Engineer: The target is a bacterial type II toxin-antitoxin system toxin of the RelE/ParE family: MYQVNFTSNAESDLSRLDPPVAQQVLRKLKWLAENIDAIKPEPLTGQWQGVFKLRVGDYRVLYTYDRTQNKIVVHFVRHRREVYKSK

The starting design is a nanobody, numbered sequentially rather than by an antibody scheme: EVQLVESGGRLVRTGGSLRLSCAASGDTFNIIALGWFRQAPGKEREVVAEILNIEGRTWHADFVKGRFTISRDNAKNTVYLQMNSLKPEDTAVYYCAAFDFDSDDDEYNHWGQGTQVTVSS

Predicted structure:
């Protein structure tokens, strides 16, 4: 089972979420920690090997992980912005 | 809205140095990465260097490694490209670009208007 650590940015991000959303994110992170060796994590595209994203509703979680230490490090939790281009 | 404004492009001689600046303004909170791209006449736009908002990770294309360095000043919301040992092949319009959490494909979705760099023999 992987341990989930949060950077200061990720902790700040979580503190800004409504409690039900924060719980939804934490449940998905628990699922990730239990299953990450059995799934194919979604990588951030391009030159950023080792950086992954996890989708939780309209939110995205950017994380890294280390199989040798069984650690997941969460860097950001941010809302996928509602864009007003079409109104 | 994110706005990106490049500056610093000019004519320099082969072997010279130049620093480009990209000032970011507006809703910059969700920016994941910034990058420098370039486009020479008749060629496709290509990535030169990128900086990720995770641990200050940077990446440079092989054709500029050892000569160009991307850096960031978070207090000024400004990204720089230090260009040393310039060659005529570096002649291009240089663009600053960013992508944020709104991009589903992790594609750069904010672009500046570009700054011209010309390297003479």
């Amino acid at each position: 089972m992987y341990q989930v650590n949060f950077t200061s940015n990720a902790e700040s991000d979580l503190s800004r979420l409504d409690p039900p959303v924060a719980q939804q994110v934490l449940r998905k992170l628990k699922w990730l920690a239990e299953n990450i060796d059995a799934i194919k994590p979604e990588p951030l595209t391009g030159q950023w090997q080792g950086v992954f994203k996890l989708r939780v509703g309209d939110y995205r979680v950017l994380y890294t992980y280390d199989r040798t230490q069984n650690k997941i490090v969460v860097h950001f939790v941010r809302h996928r912005r509602e864009v007003y281009k079409s109104k | 809205e994110v706005q990106l404004v490049e500056s610093g492009g000019r004519l320099v001689r082969t072997g010279g140095s130049l620093r480009l600046s990209c000032a970011a303004s507006g809703d910059t909170f969700n920016i994941i990465a910034l990058g420098w791209f370039r486009q020479a006449p008749g060629k496709e736009r290509e990535v030169v260097a990128e900086i990720l908002n995770i641990e200050g990770r940077t990446w440079h294309a092989d054709f500029v490694k050892g000569r160009f360095t991307i850096s960031r000043d978070n207090a000024k919301n400004t990204v720089y490209l230090q260009m040393n040992s310039l060659k005529p092949e570096d002649t291009a319009v240089y663009y600053c670009a960013a992508f944020d959490f709104d991009s589903d494909d992790d594609e750069y979705n904010h672009w500046g208007q570009g700054t011209q760099v010309t390297v003479s023999s």

How does it sit?

Analyst: Every structure and binding outcome here is a computer prediction, not a measurement. The binder lies across the target's strands and neighboring loops. In CDR3, F101 rests on target R60, L62, F76 and R78, while binder D102, D104 and D106 form salt bridges with basic side chains. CDR2 covers target Q47 and W48, and its I54 meets target L62, H75 and F76. In CDR1, F29 leans on target R16 and R78.

Engineer: With that as the parent, how does D102->W change binding?

Analyst: It is predicted to erode binding. The parent's aspartate pairs with the charge of target R81 and hydrogen bonds to its backbone. With tryptophan, the design has no reliable placement, perhaps because a bulky ring fits this arginine-rich spot poorly.

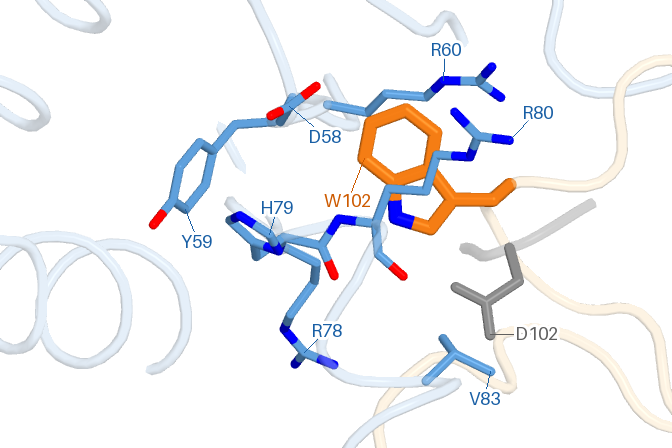
D102->W near target R60, R78 and R80, with the old side chain gray, the new one orange and target residues blue. These views use one predicted model apiece and draw its polar contacts as dashes; the text follows the consensus of the predictions, so the two can differ.

Engineer: Is N53->Y + I54->Q + T58->L harmful or helpful to the complex?

Analyst: Harmful, by prediction. Of these CDR2 residues, I54 is the most engaged, lying against target L62, H75 and F76, while the others only graze the target. A polar glutamine may suit that largely hydrophobic patch badly, but the pose is uncertain and no replacement can be singled out.

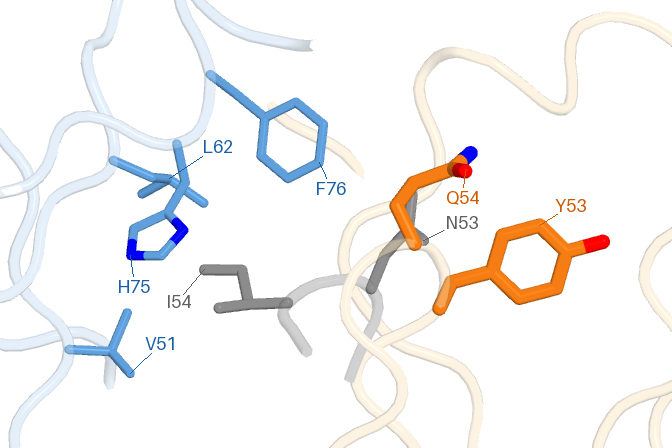
I54->Q and N53->Y, overlaid on the parent's pose, near target V51, L62, H75 and F76.

Engineer: Is the D27->G + R57->M + D106->Y design a stronger binder?

Analyst: No, it is expected to bind about as well, so the parent stays. Binder M57 keeps target W48 and adds V51, and binder D27 has little contact to lose. Tyrosine at 106 gives up hydrogen bonds to target T45 and the salt bridge to K53, but lies against L44 and K53. Gains and losses may cancel.

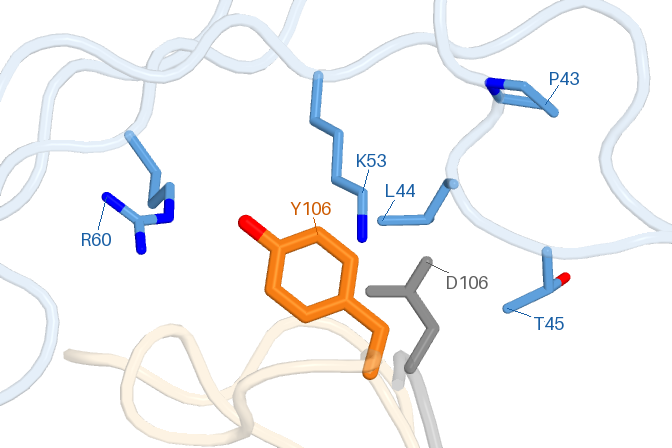
D106->Y beside target L44, T45 and K53.

Engineer: Were the binder to carry I54->H + D106->H, how would it fare?

Analyst: Likely worse than the parent, with no dependable pose predicted. Histidine is more polar than the isoleucine on target L62 and F76, and it lacks the charge that aspartate offers target K53. Either change could matter.

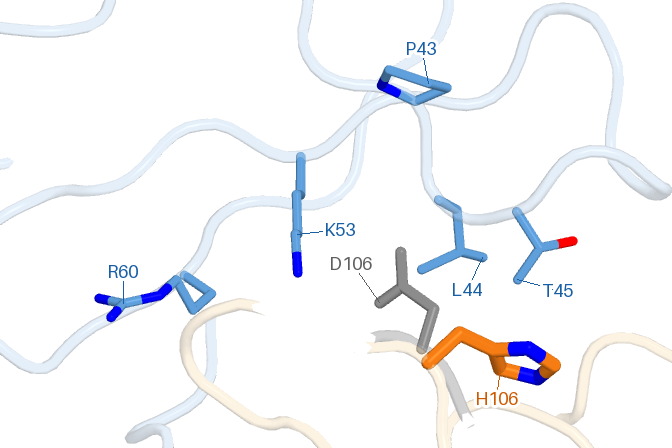
D106->H beside target P43, L44, T45 and K53.

Engineer: What does F101->H + D105->R do to binding?

Analyst: It weakens predicted binding, and the placement becomes unclear. Histidine may fill the space over target L62 and F76 less well than phenylalanine. Binder D105 only brushes target T45, but arginine there would bring positive charge toward an already basic surface.

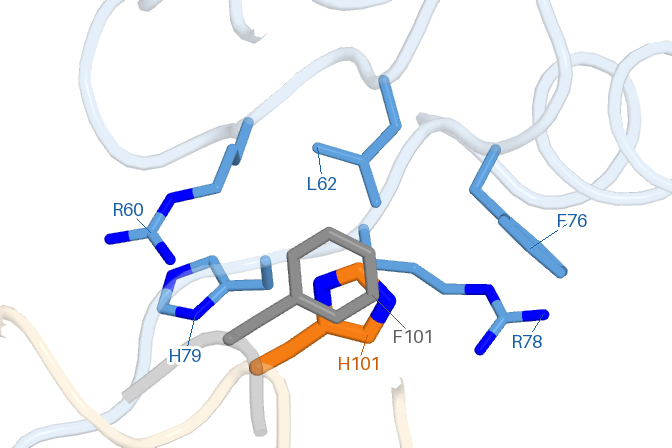
F101->H among target R60, L62, F76 and R78.

Engineer: Does I54->V + D100->R + F101->L help or harm the complex?

Analyst: It is computed to harm it. Both hydrophobic replacements shrink side chains that cover target L62 and F76, and the arginine reverses a charge near target R81. Poorer packing and repulsion are plausible, though there is no trustworthy pose to distinguish them.

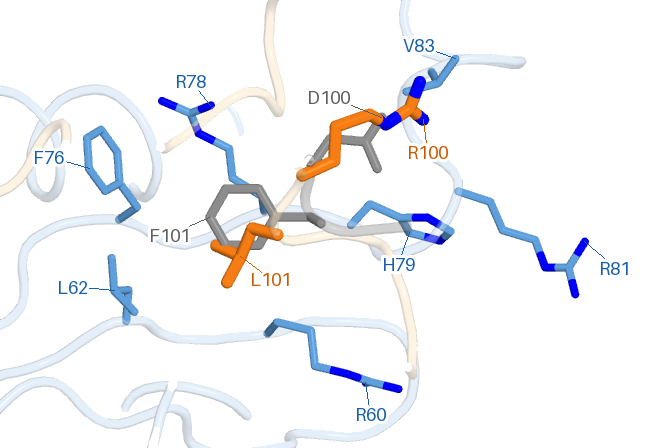
F101->L and D100->R near target L62, F76, R78 and R81.

Engineer: Does F29->D make a stronger binder?

Analyst: No, predicted binding is about the same, and it is not kept. The ring's packing on target R16 and R78 disappears, while the binder's backbone hydrogen bond to R78 survives. That suggests the ring is dispensable.

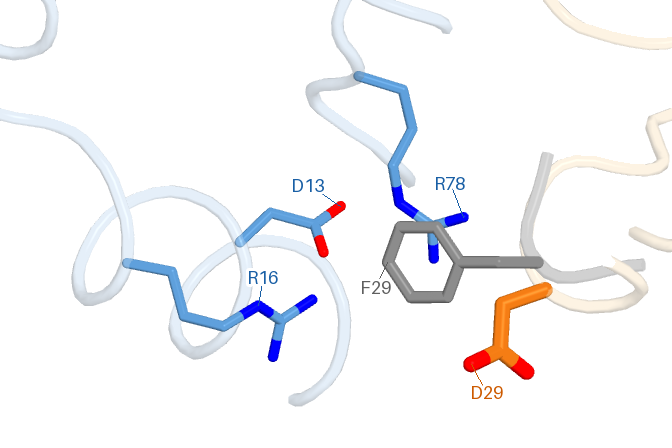
F29->D near target D13, R16 and R78.

Engineer: How would N53->E fare against the parent?

Analyst: Likely worse, according to the prediction. Binder N53 only skims target F76, and the glutamate design has no settled pose, so the contacts don't explain the loss.

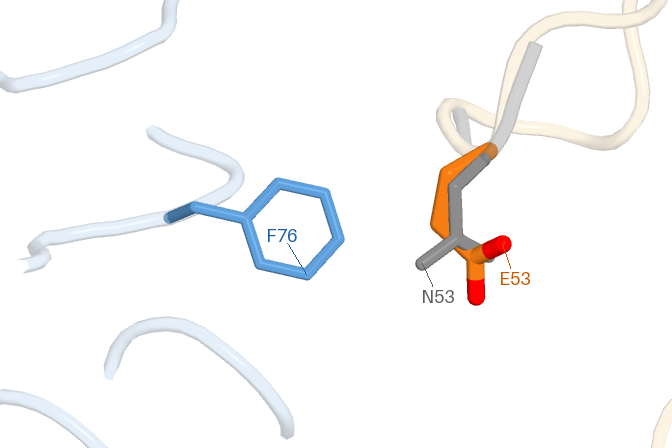
N53->E beside target F76.

Engineer: Briefly, how does I54->L + D106->Y change binding?

Analyst: It lowers modelled binding and leaves the pose unresolved. The same tyrosine appears in an earlier, neutral design, so suspicion falls on leucine, whose different branching may fit target L62, H75 and F76 less well. The accompanying replacements differ, however, so that remains an inference.

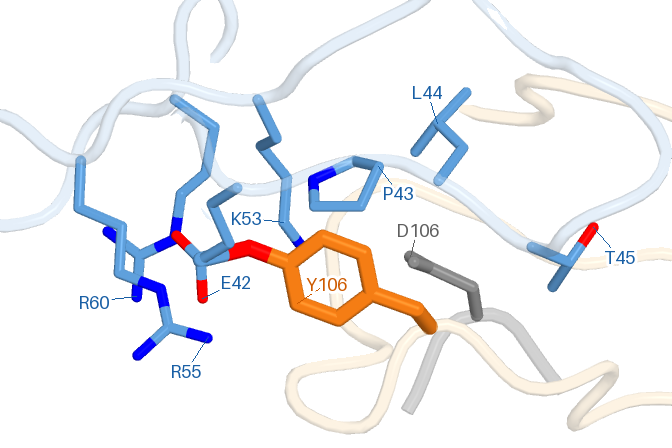
D106->Y near target E42, L44, T45 and K53.

Engineer: Is I51->L + W59->L harmful or helpful?

Analyst: Neither; it is predicted to be roughly neutral, and the starting design remains the parent. Binder position 51 hardly reaches target W48 either way. Leucine at 59 loses the hydrogen bond to target Q47 but nestles against Q47 and W48, which may compensate.

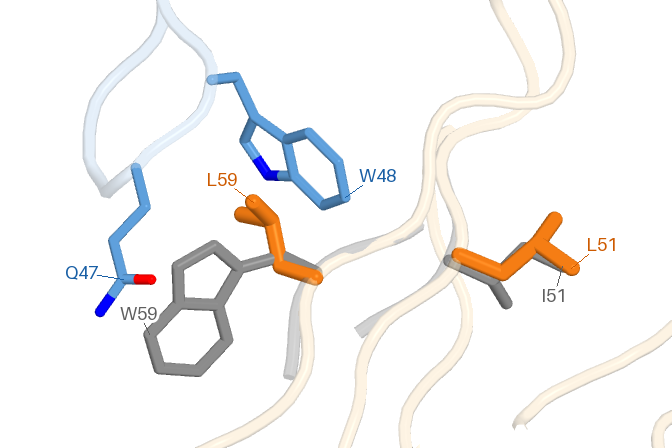
W59->L and I51->L beside target Q47 and W48.

Engineer: Is F29->S + D102->T + D106->N a stronger binder?

Analyst: Yes, it is predicted to be stronger, and it becomes the parent. Binder S29 keeps the backbone hydrogen bond to target R78. Binder T102 loses the salt bridge but lies against target R78 and R80 and bonds backbone to backbone with R81. Binder N106 gives up the salt bridge to target K53 and hydrogen bonds to the backbone of P43 and T45.

Elsewhere, binder F99 gains contact with target T45, and the backbone of binder F101 bonds to target K53. Small polar side chains may let the loops sit closer, though the credit belongs to the set.

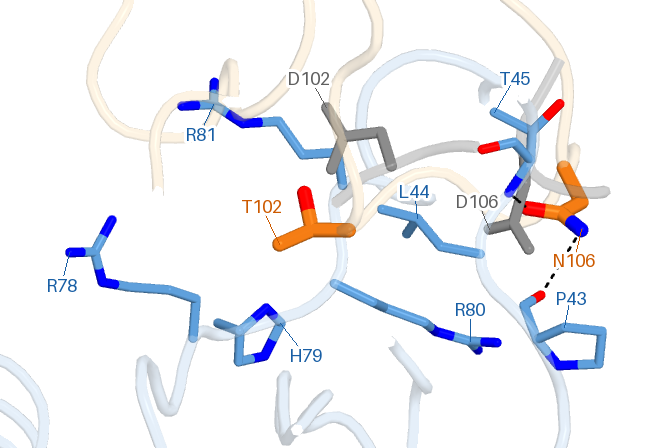
D102->T and D106->N near target P43, T45, R78 and R81, with the old binder overlaid on the new pose.

Engineer: Were this parent to carry F99->I, how would it fare?

Analyst: Far worse, by prediction, with no convincing pose. Binder F99 rests on target L44 and T45. In this parent, a shorter, branched side chain may not support CDR3 against that loop.

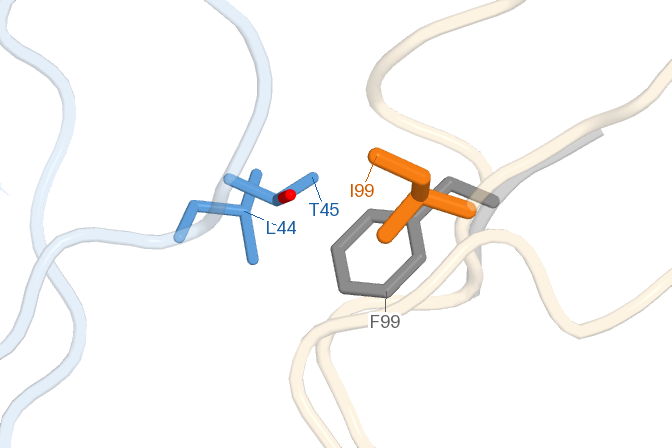
F99->I beside target L44 and T45.

Engineer: How does D27->Q affect binding?

Analyst: It is expected to erode it. In this parent, binder D27 forms a salt bridge with target R81, whereas neutral glutamine makes no lasting contact. Losing that pairing probably matters. The earlier neutral design with glycine here comes from a parent without the bridge.

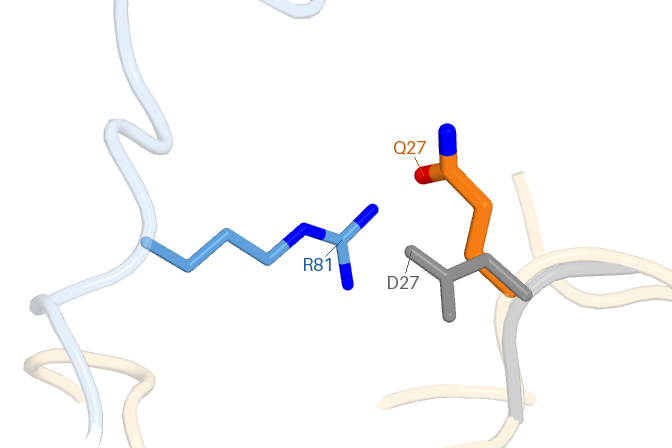
D27->Q beside target R81.

Engineer: Is Y108->K helpful or harmful?

Analyst: Very harmful in the prediction, and the placement is uncertain. Binder Y108 has only glancing contact with target T45, too little to explain so large a loss. The ring may support CDR3, or lysine may be unwelcome near a basic target.

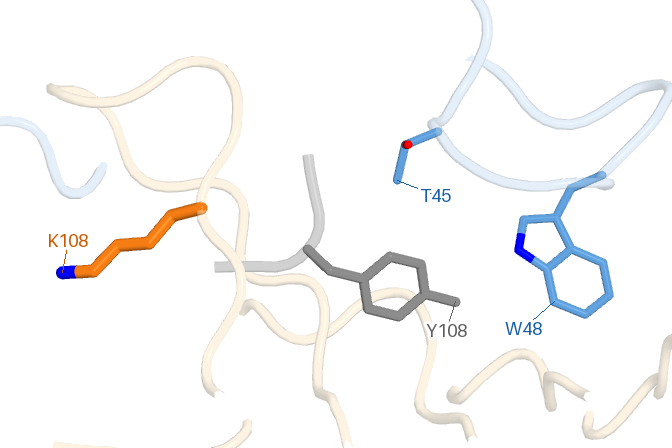
Y108->K, overlaid on the parent's pose, near target T45 and W48.

Engineer: Does L34->M + S103->D bind more strongly?

Analyst: Yes, computed binding is stronger, and both replacements carry forward. Binder D103 keeps the backbone hydrogen bond to target K53 and gains a salt bridge with target R81, which binder D27 relinquishes. Binder E55 also gains a hydrogen bond to target T64, and binder D104 a salt bridge to target R55. The new acid is the more visible explanation, but binder M34, with no steady target contact, could act indirectly.

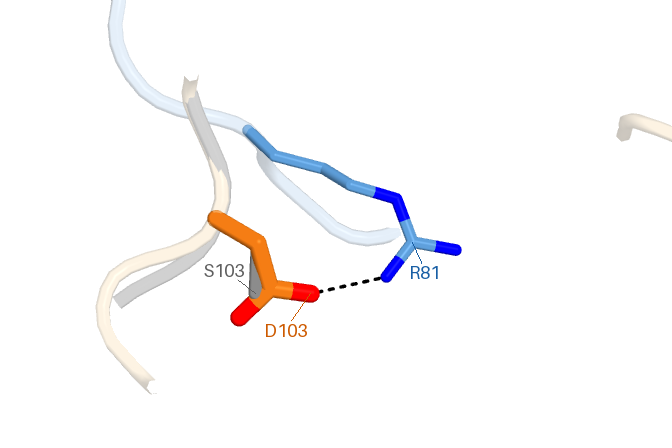
S103->D beside target R81.

Engineer: How would F99->I fare against this parent?

Analyst: Likely better, the prediction says, and it becomes the parent. Isoleucine keeps target T45 but loses L44. Meanwhile binder A33 meets target W48, the backbone of binder D105 bonds to target K53, and binder N106 bonds to target E42. Binder D104 loses its salt bridges to target R55 and R60, and binder I54 leaves target L62.

The same replacement is strongly unfavorable before L34->M + S103->D, so its effect depends on the background. Perhaps that pair lets the loops resettle around a smaller side chain.

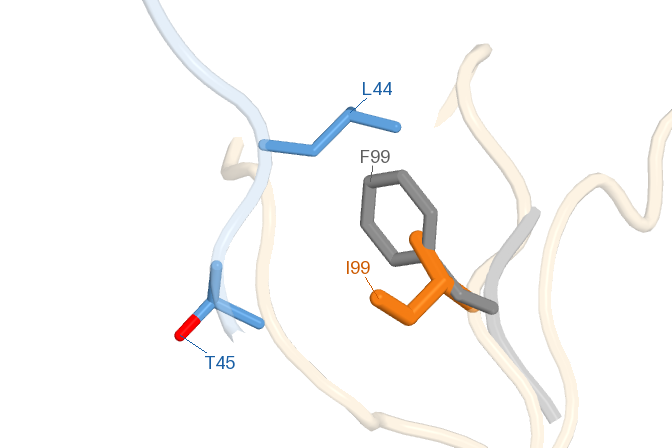
F99->I next to target L44 and T45.

Engineer: What does R57->I + W59->Y + F101->Y do to binding?

Analyst: It sharply erodes predicted binding, leaving no credible pose. Binder R57 lies on target W48 and hydrogen bonds to the backbone of Q49, a bond isoleucine's side chain cannot make. Binder W59 covers target Q47 with a larger ring than tyrosine's. At 101, tyrosine adds a hydroxyl that may fit poorly near target L62 and F76. Any of these could contribute.

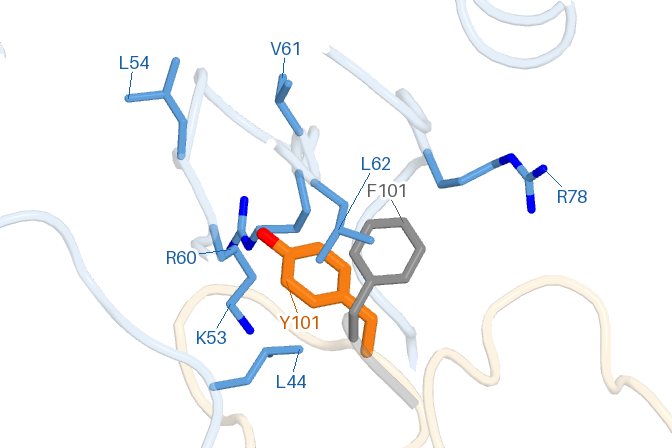
F101->Y, overlaid on the parent's pose, near target K53, R60, L62 and R78.

Engineer: Which design is best overall?

Analyst: The one carrying F29->S + L34->M + F99->I + D102->T + S103->D + D106->N. It is predicted to bind far better than the start, with moderate confidence in its interface. Its sequence is: EVQLVESGGRLVRTGGSLRLSCAASGDTSNIIAMGWFRQAPGKEREVVAEILNIEGRTWHADFVKGRFTISRDNAKNTVYLQMNSLKPEDTAVYYCAAIDFTDDDNEYNHWGQGTQVTVSS

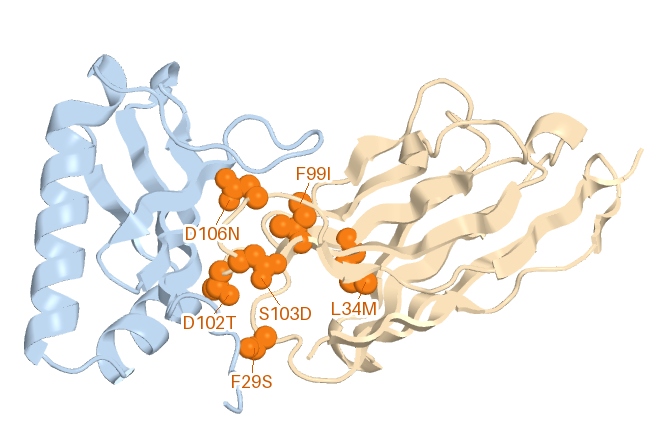
The final complex, with the target pale blue, the binder pale orange and side chains that differ from the start as orange spheres.

Engineer: What does this target want from a binder?

Analyst: The predictions favor hydrophobic cover over target L62 and F76, supplied by binder F101, I32 and I54. Every design replacing F101 or I54 fares worse, although none changes either alone. Target Q47 and W48 offer another packing site, met by binder A33, E50, L52, R57 and W59, where methionine at 57 and leucine at 59 appear tolerated in the starting background.

Along CDR3, the predictions favor compact polar residues and backbone hydrogen bonds: T102 against target R78 to R81, the backbone of 103 to 105 against target K53 and R55, and N106 against target E42 to T45. They also favor an acid within reach of target R81, supplied in the end by binder D103.

They disfavor tryptophan at binder 102, glutamate at 53 and lysine at 108, and every design adding lysine or arginine to CDR3 fares worse. Isoleucine at 99 is favored only once M34 and D103 are present, so a replacement has to be judged in the parent that carries it.